# Substitutions in a minibinder against chromosome partitioning protein ParA

The binder covered a largely helical surface of chromosome partitioning protein ParA, where exposed hydrophobic side chains lie among lysine, arginine and other polar residues.

Target sequence: MFGFRKKAPENKGADEQEIDRQAESISEKITTLEQELANNPRAGETQKQLMLEYNRALSLFAKSRRFRQEIDPLFIKIDELRNTIRKSI

Starting binder, 93 residues: SPNFSPEERNLLESIAEILLIEILFIVYLRSQGGKNAARIAEAEQRGKELVEKFRGQPELLEEAVRVAKEFAREEGIGSPAEVDEILERFLAN

Structure prediction before any mutation:
């Protein structure tokens, strides 16, 4: 009839759960913006939005055990976009 | 009276965003302990190069620095003292 799943979560505070939720939301925003930029690689407004979300993601990922492993891939993305923006300024 | 044209506003915002990236890298790398000196130096050098590129437009650069500091404060990136110290390193020659 019923599996009984019992995992006792670490009772770290709601702050970690909120950070993880925000990090998931920002990851989704980033995916959307990256798709938009793939369709129009020189869209300046999309580049600015994406850079903003990358900065927010880096700050949040540093606070999250779950997302810390995503920081190095994020650095690579940020380096690539920064180089693109530097060419246009 | 307006200080910056729309084109100048776009440019200073791009400068501020790049400054903020280097600040974020340095704050993050410092928080991980002592194995990141080369990466910290690279981020500092990129910040210095950006400042040097726009040294001939000091009013634009000053506003970009102010915008980057304001954003770092609002997003909780480092402390105000740490952000100021990093920007001083970028501005020093």
């Amino acid at each position: 009839m019923f599996g009984f799943r019992k995992k006792a979560p670490e009772n770290k505070g709601a702050d970690e759960q909120e950070i993880d939720r925000q990090a998931e939301s920002i990851s989704e925003k980033i995916t959307t913006l990256e798709q938009e930029l793939a369709n129009n690689p020189r869209a300046g407004e999309t580049q600015k939005q994406l850079m903003l979300e990358y900065n927010r993601a880096l700050s949040l990922f540093a606070k999250s055990r779950r997302f810390r492993q995503e920081i190095d891939p994020l650095f690579i993305k940020i380096d690539e976009l920064r180089n693109t923006i530097r060419k246009s300024i | 009276s307006p200080n910056f044209s729309p084109e100048e506003r776009n440019l200073l915002e791009s400068i501020a965003e790049i400054l903020l990236i280097e600040i974020l890298f340095i704050v993050y790398l410092r928080s991980q302990g002592g194995k990141n000196a080369a990466r910290i130096a690279e981020a500092e050098q990129r910040g210095k190069e950006l400042v040097e590129k726009f040294r001939g437009q000091p009013e634009l650069l000053e506003e970009a620095v102010r915008v980057a500091k304001e954003f770092a404060r609002e997003e909780g990136i480092g402390s105000p003292a740490e952000v100021d110290e990093i920007l001083e390193r970028f501005l020093a020659n």

The binder's first helix made most of the starting contacts, reaching from target K48 and I89, past M51 and N55, to a hydrophobic patch around F75. Its second helix lay beside target R82 and I89, and its third met target R56. All structures and binding outcomes described here were predicted by computation, and none was measured in an assay. Each round began from the running best and was compared with it.

## Round 1: R46K

R46, in the binder's second helix, lay against target R82 despite their shared positive charge. With lysine in its place the design ranked about the same, and the substitution was not kept. K46 formed a salt bridge with target D79 but stayed near R82, so the likely repulsion remained.

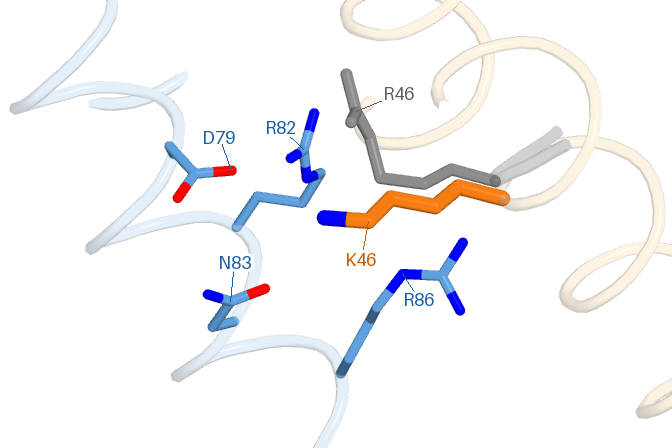
R46K beside target D79, R82, N83 and R86, with the old side chain in gray, the new one in orange and target residues in blue. The close-ups each come from a single predicted structure, whose polar contacts are dashed; the discussion ignores those that don't recur across predictions.

## Round 2: I15P

Proline replaced I15, a first-helix residue that only grazed target I89. The variant ranked far lower and was discarded. It could not be placed on the target with confidence. Proline lacks the backbone amide hydrogen that a helix needs, so it probably disrupted the main binding helix.

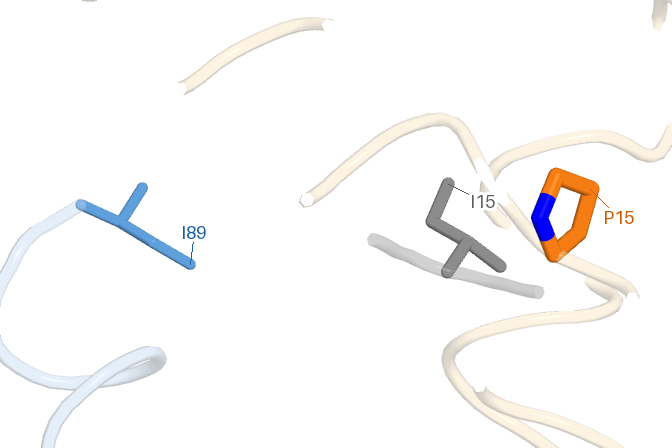
I15P near target I89.

## Round 3: I15V

The same isoleucine, at the edge of target I89, was shortened to valine. Predicted affinity was essentially unchanged, and I15 stayed. Valine made the same marginal contact, suggesting that proline's penalty came from the backbone and not from the loss of isoleucine's bulk.

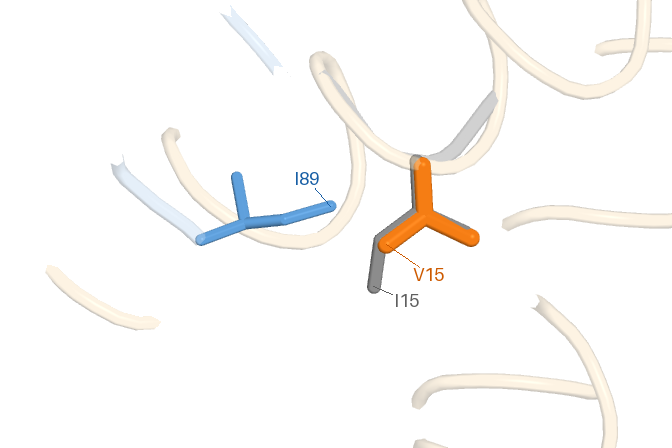
I15V near target I89.

## Round 4: E49D

In the second helix, E49 brushed target R86 and was exchanged for aspartate. The substitution was computed to be neutral and was not retained. The shorter acid had no consistent contact with the target, which implies that the original contact contributed little.

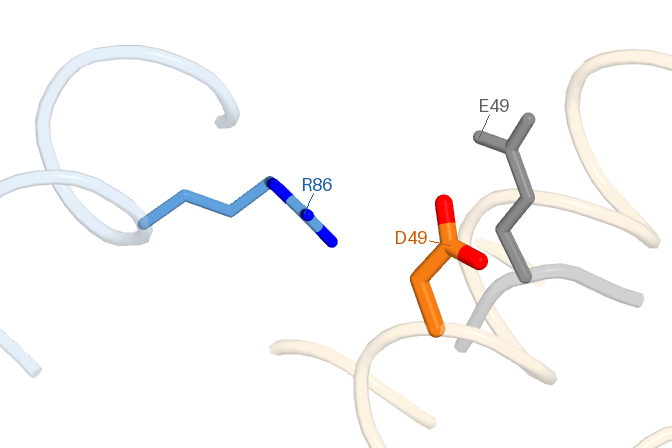
E49D beside target R86.

## Round 5: I21Y/E75Q

Binder I21 rested on target M51 and I78, while E75, in the third helix, formed a salt bridge with target R56. Changing them to tyrosine and glutamine left the ranking about level, and neither was kept. Y21 reached target L58, F75, I78 and R82 and hydrogen-bonded to D79, and Q75 made a backbone hydrogen bond with target S59. These gains may have been offset by losing the salt bridge and binder F25's contact with target I78.

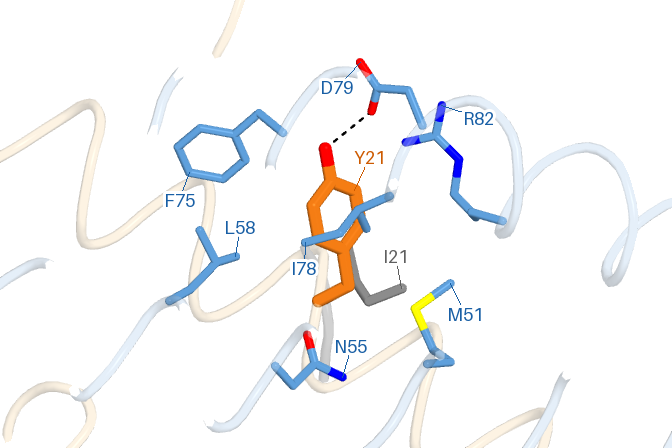
I21Y among target M51, L58, F75, I78, D79 and R82.

## Round 6: N10Y/L50Y

Tyrosines replaced two peripheral binder residues: N10, which skimmed target K48, and L50, which skimmed target R86 and I89. The pair was computed to be highly unfavorable and was dropped. No reliable binding arrangement emerged, so the contacts cannot show whether one tyrosine or both caused the loss.

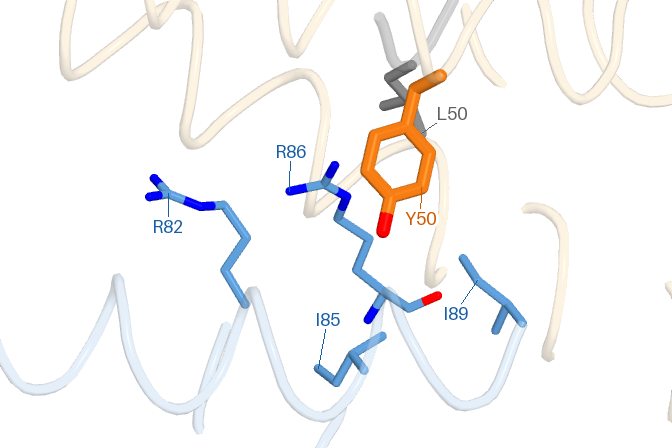
L50Y near target R82, I85, R86 and I89.

## Round 7: I21T/F25I

Two residues a turn apart in the first helix were made smaller: I21, which lay on target M51 and I78, and F25, which covered target L58, F75 and I78. Predicted affinity was much higher, and this variant became the running best.

T21 retained target M51 and added a hydrogen bond to N55, while I25 contacted only target F75. Threonine offers a hydroxyl to an amide and a methyl group to a hydrophobic neighbor, which may suit this mixed surface, and isoleucine may have fitted more easily than the ring. Neither substitution was tested alone.

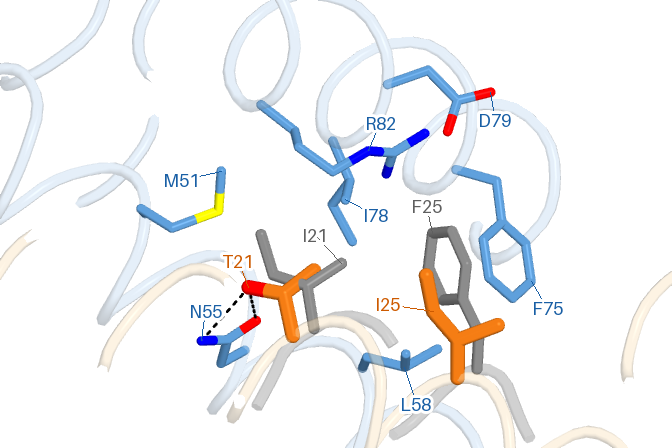
I21T/F25I facing target M51, N55, L58, F75 and I78.

## Round 8: R46V

Valine removed the charge of binder R46, which still lay against target R82. The design ranked lower, so arginine stayed. V46 touched target R82 and R86, but relieving the like-charge pairing brought no net benefit. Since lysine had been tolerated, a long, basic side chain may suit this polar setting better than a short hydrophobic one.

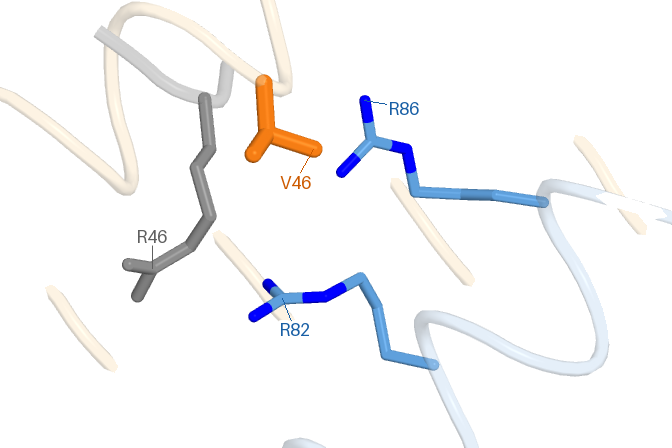
R46V beside target R82 and R86.

## Round 9: T21S/R46L

Serine replaced T21, which contacted target M51 and hydrogen-bonded to N55, and leucine replaced R46 beside target R82. Together they were predicted to destabilize the complex greatly and were set aside. S21 only grazed target M51, N55 and I78, while L46 made a backbone hydrogen bond with target R86. Threonine's methyl group may have helped to position its hydroxyl, although the loss of R46 could also have contributed.

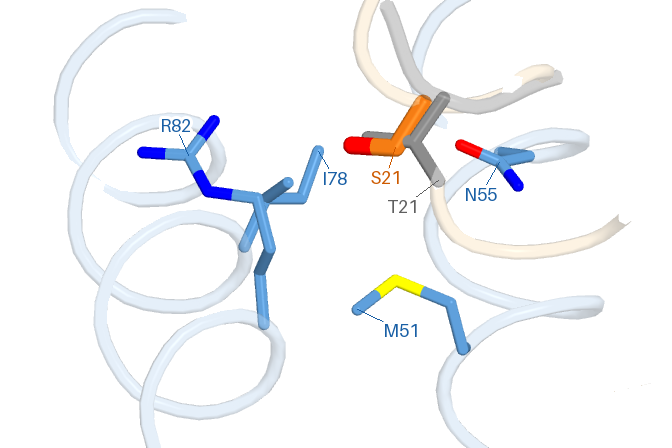
T21S near target M51, N55, I78 and R82.

## Round 10: E17Y/F54R

Binder E17, against target K48, became tyrosine, and binder F54, against target I89, became arginine. Predicted affinity was lower, and the running best stood. Y17 still lay on target K48 and gained no new partner, while R54 hydrogen-bonded to the backbone of target I89. Losing the hydrophobic cover on I89 is a plausible cost, but the two effects were not separated.

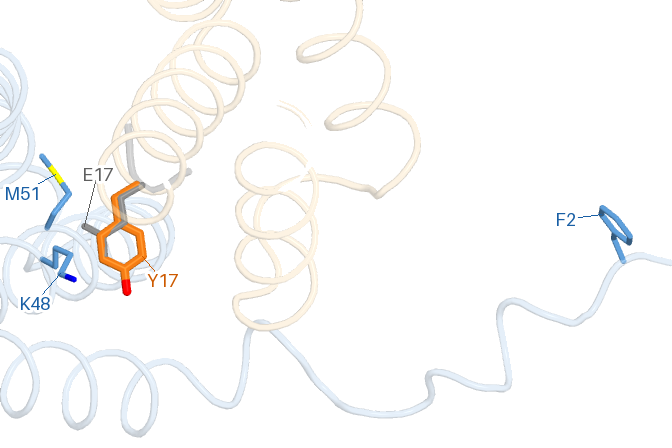
E17Y near target F2, K48 and M51.

## Round 11: I25V/K53W

I25, resting on target F75, was trimmed to valine, and tryptophan replaced K53, which hydrogen-bonded from the second helix to the backbone of target I89. The variant ranked far lower and was not kept. Its placement on the target was too uncertain to interpret. A shorter reach toward F75 and the loss of the lysine's hydrogen bond are both possible causes.

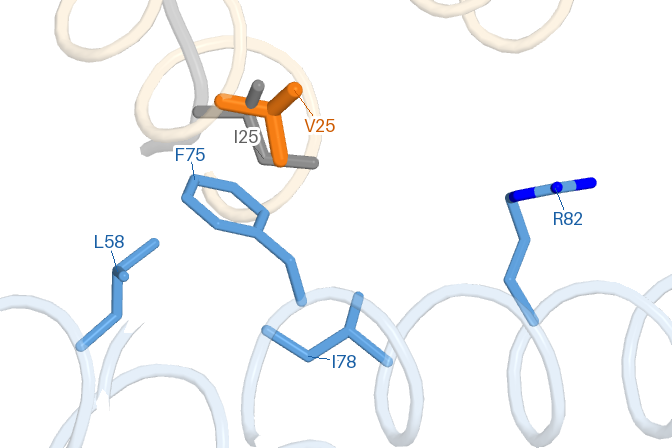
I25V facing target L58, F75, I78 and R82.

## Round 12: E17V

The first-helix glutamate lying against target K48 was changed to valine. This substitution was predicted to stabilize the complex greatly and was carried forward. V17 settled on target M51 and L52. Elsewhere, binder R46 and L50 gained contacts with target R86, and binder I18 lost its contact with R82. A compact hydrophobic residue apparently suited the M51 and L52 patch, which neither glutamate nor tyrosine had engaged.

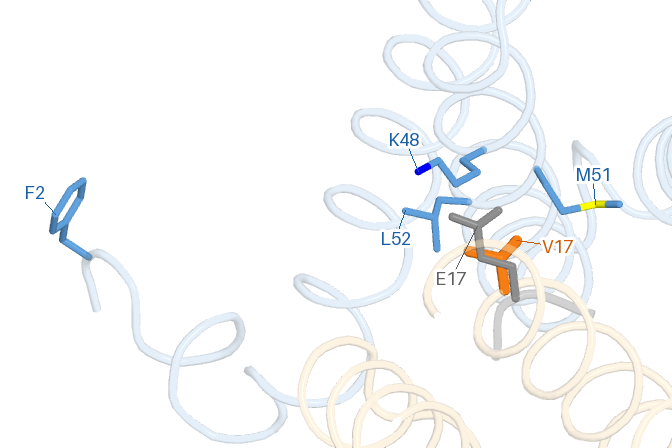
E17V near target F2, K48, M51 and L52.

## Round 13: L24Q

Glutamine replaced L24, which lay across target N55 and L58 from the first helix. The ranking hardly moved, and leucine was retained. Q24 preserved both contacts and added a hydrogen bond to the backbone of N55. That bond may only have repaid the cost of withdrawing an amide from water.

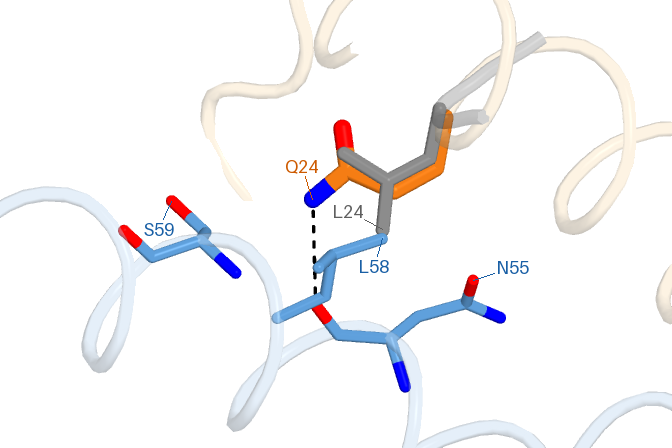
L24Q beside target N55, L58 and S59.

## Round 14: E13R/Y28E

Binder E13, which formed a salt bridge with target K48 but sat near the acidic E45, became arginine. Binder Y28, spanning target L58, A62, I71 and F75, became glutamate. The combination was computed to be unfavorable and was dropped. R13 paired with target E45 and lay against K48, whereas E28 kept only target L58. Stripping the aromatic ring from the hydrophobic patch probably outweighed any benefit from the new charge pair, though neither change was isolated.

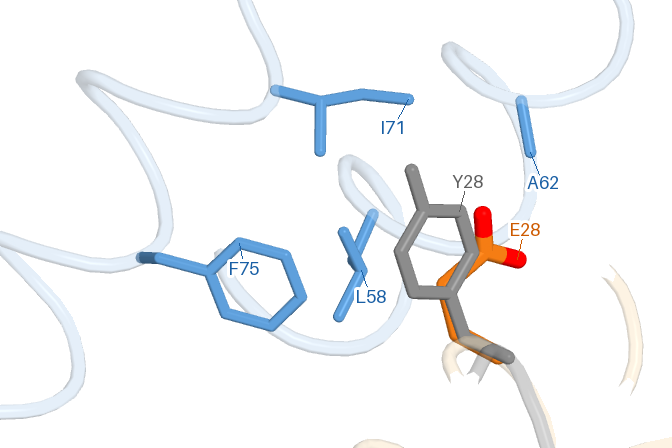
Y28E facing target L58, A62, I71 and F75.

## Round 15: I25R

Arginine took the place of I25 on target F75. The design ranked lower, leaving isoleucine in place. R25 still touched F75 and formed a salt bridge with target D79, but it approached the positive R82, and binder Y28 lost contact with target L58. Repulsion and disturbed packing may have cost more than the salt bridge supplied.

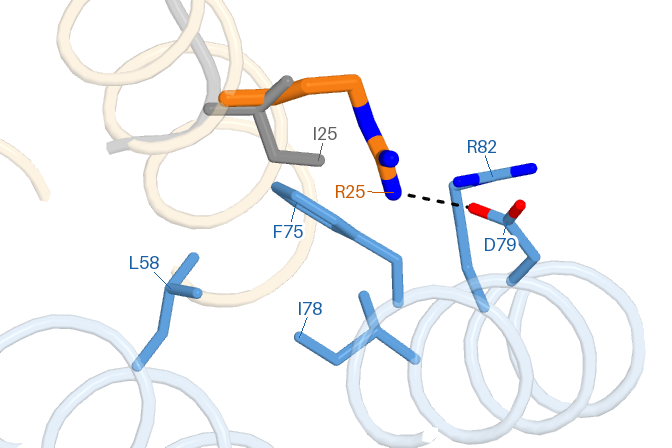
I25R among target L58, F75, I78, D79 and R82.

## Round 16: I25W/K53W

Tryptophans replaced I25, on target F75, and K53, bonded to the backbone of target I89. Predicted affinity was much lower, and neither was kept. W25 still contacted only F75, W53 merely brushed target R86 and I89, and binder Y28 again lost target L58. Both variants containing K53W fared poorly, which hints that the lysine's hydrogen bond mattered, but both also altered position 25.

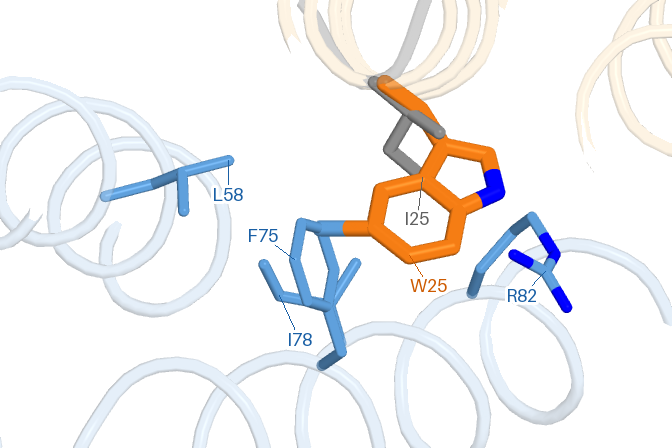
I25W facing target L58, F75, I78 and R82.

## Round 17: L24A/E75R

L24, on target N55 and L58, was cut back to alanine, and arginine replaced binder E75, the salt-bridge partner of target R56. The variant ranked higher and became the running best.

A24 kept target N55, while R75 lay along target L52 and R56 and made a backbone hydrogen bond with R56. Binder I77, in a loop, also reached target N55, although binder R46 lost its backbone hydrogen bond with R86. The smaller alanine may have let the loop approach while arginine's long chain added packing, but the gain can be assigned only to the pair.

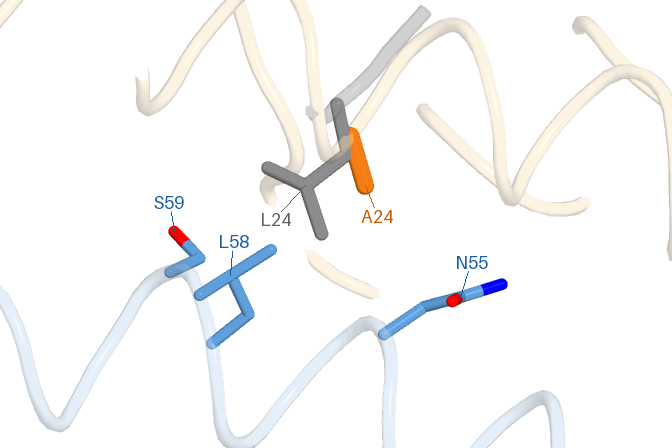
L24A beside target N55, L58 and S59.

## The design carrying E17V/I21T/L24A/F25I/E75R

The best design overall combined the substitutions from rounds 7, 12 and 17. It ranked far higher than the start, and its interface was predicted with confidence.

Final sequence: SPNFSPEERNLLESIAVILLTEIAIIVYLRSQGGKNAARIAEAEQRGKELVEKFRGQPELLEEAVRVAKEFARERGIGSPAEVDEILERFLAN

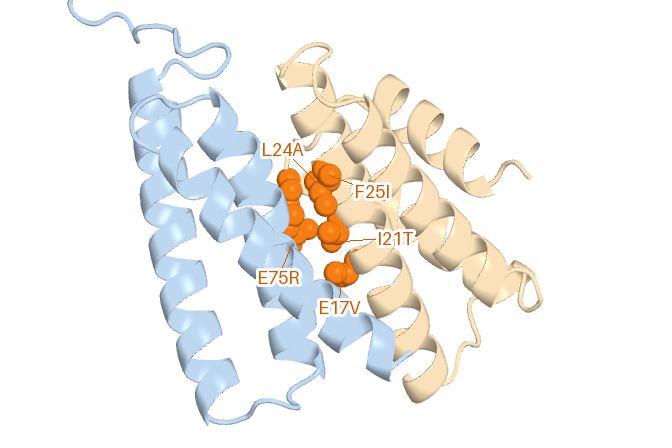
The whole final complex, with the target in pale blue, the binder in pale orange and side chains that differ from the start as orange spheres.

## What the predictions favor on this surface

The predictions favor a first helix with compact side chains along its middle: valine at 17 against target M51 and L52, threonine at 21 bonding to target N55, and isoleucine at 25 on target F75. The evidence for positions 21 and 25 is joint, as is that for alanine at 24 with arginine at binder position 75. Aromatic bulk appears best placed at 28, where tyrosine covered target L58, A62, I71 and F75.

Around this core, the predictions favor a long, basic residue at 46 and, less certainly, K53 and F54 to hold target I89 by its backbone and side chain. Binder L11 and I18 supplied further hydrophobic contacts, and E22 formed a salt bridge with target R82, but these were never varied.

The predictions argue against proline within the first helix, valine at 46 and arginine at 25. Paired substitutions also caution against serine at 21, an acid at 28, tryptophan at 53 and tyrosines at 10 and 50 together. A new salt bridge or hydrogen bond was often not enough to raise predicted affinity, and the size and packing of each side chain seemed the better guide.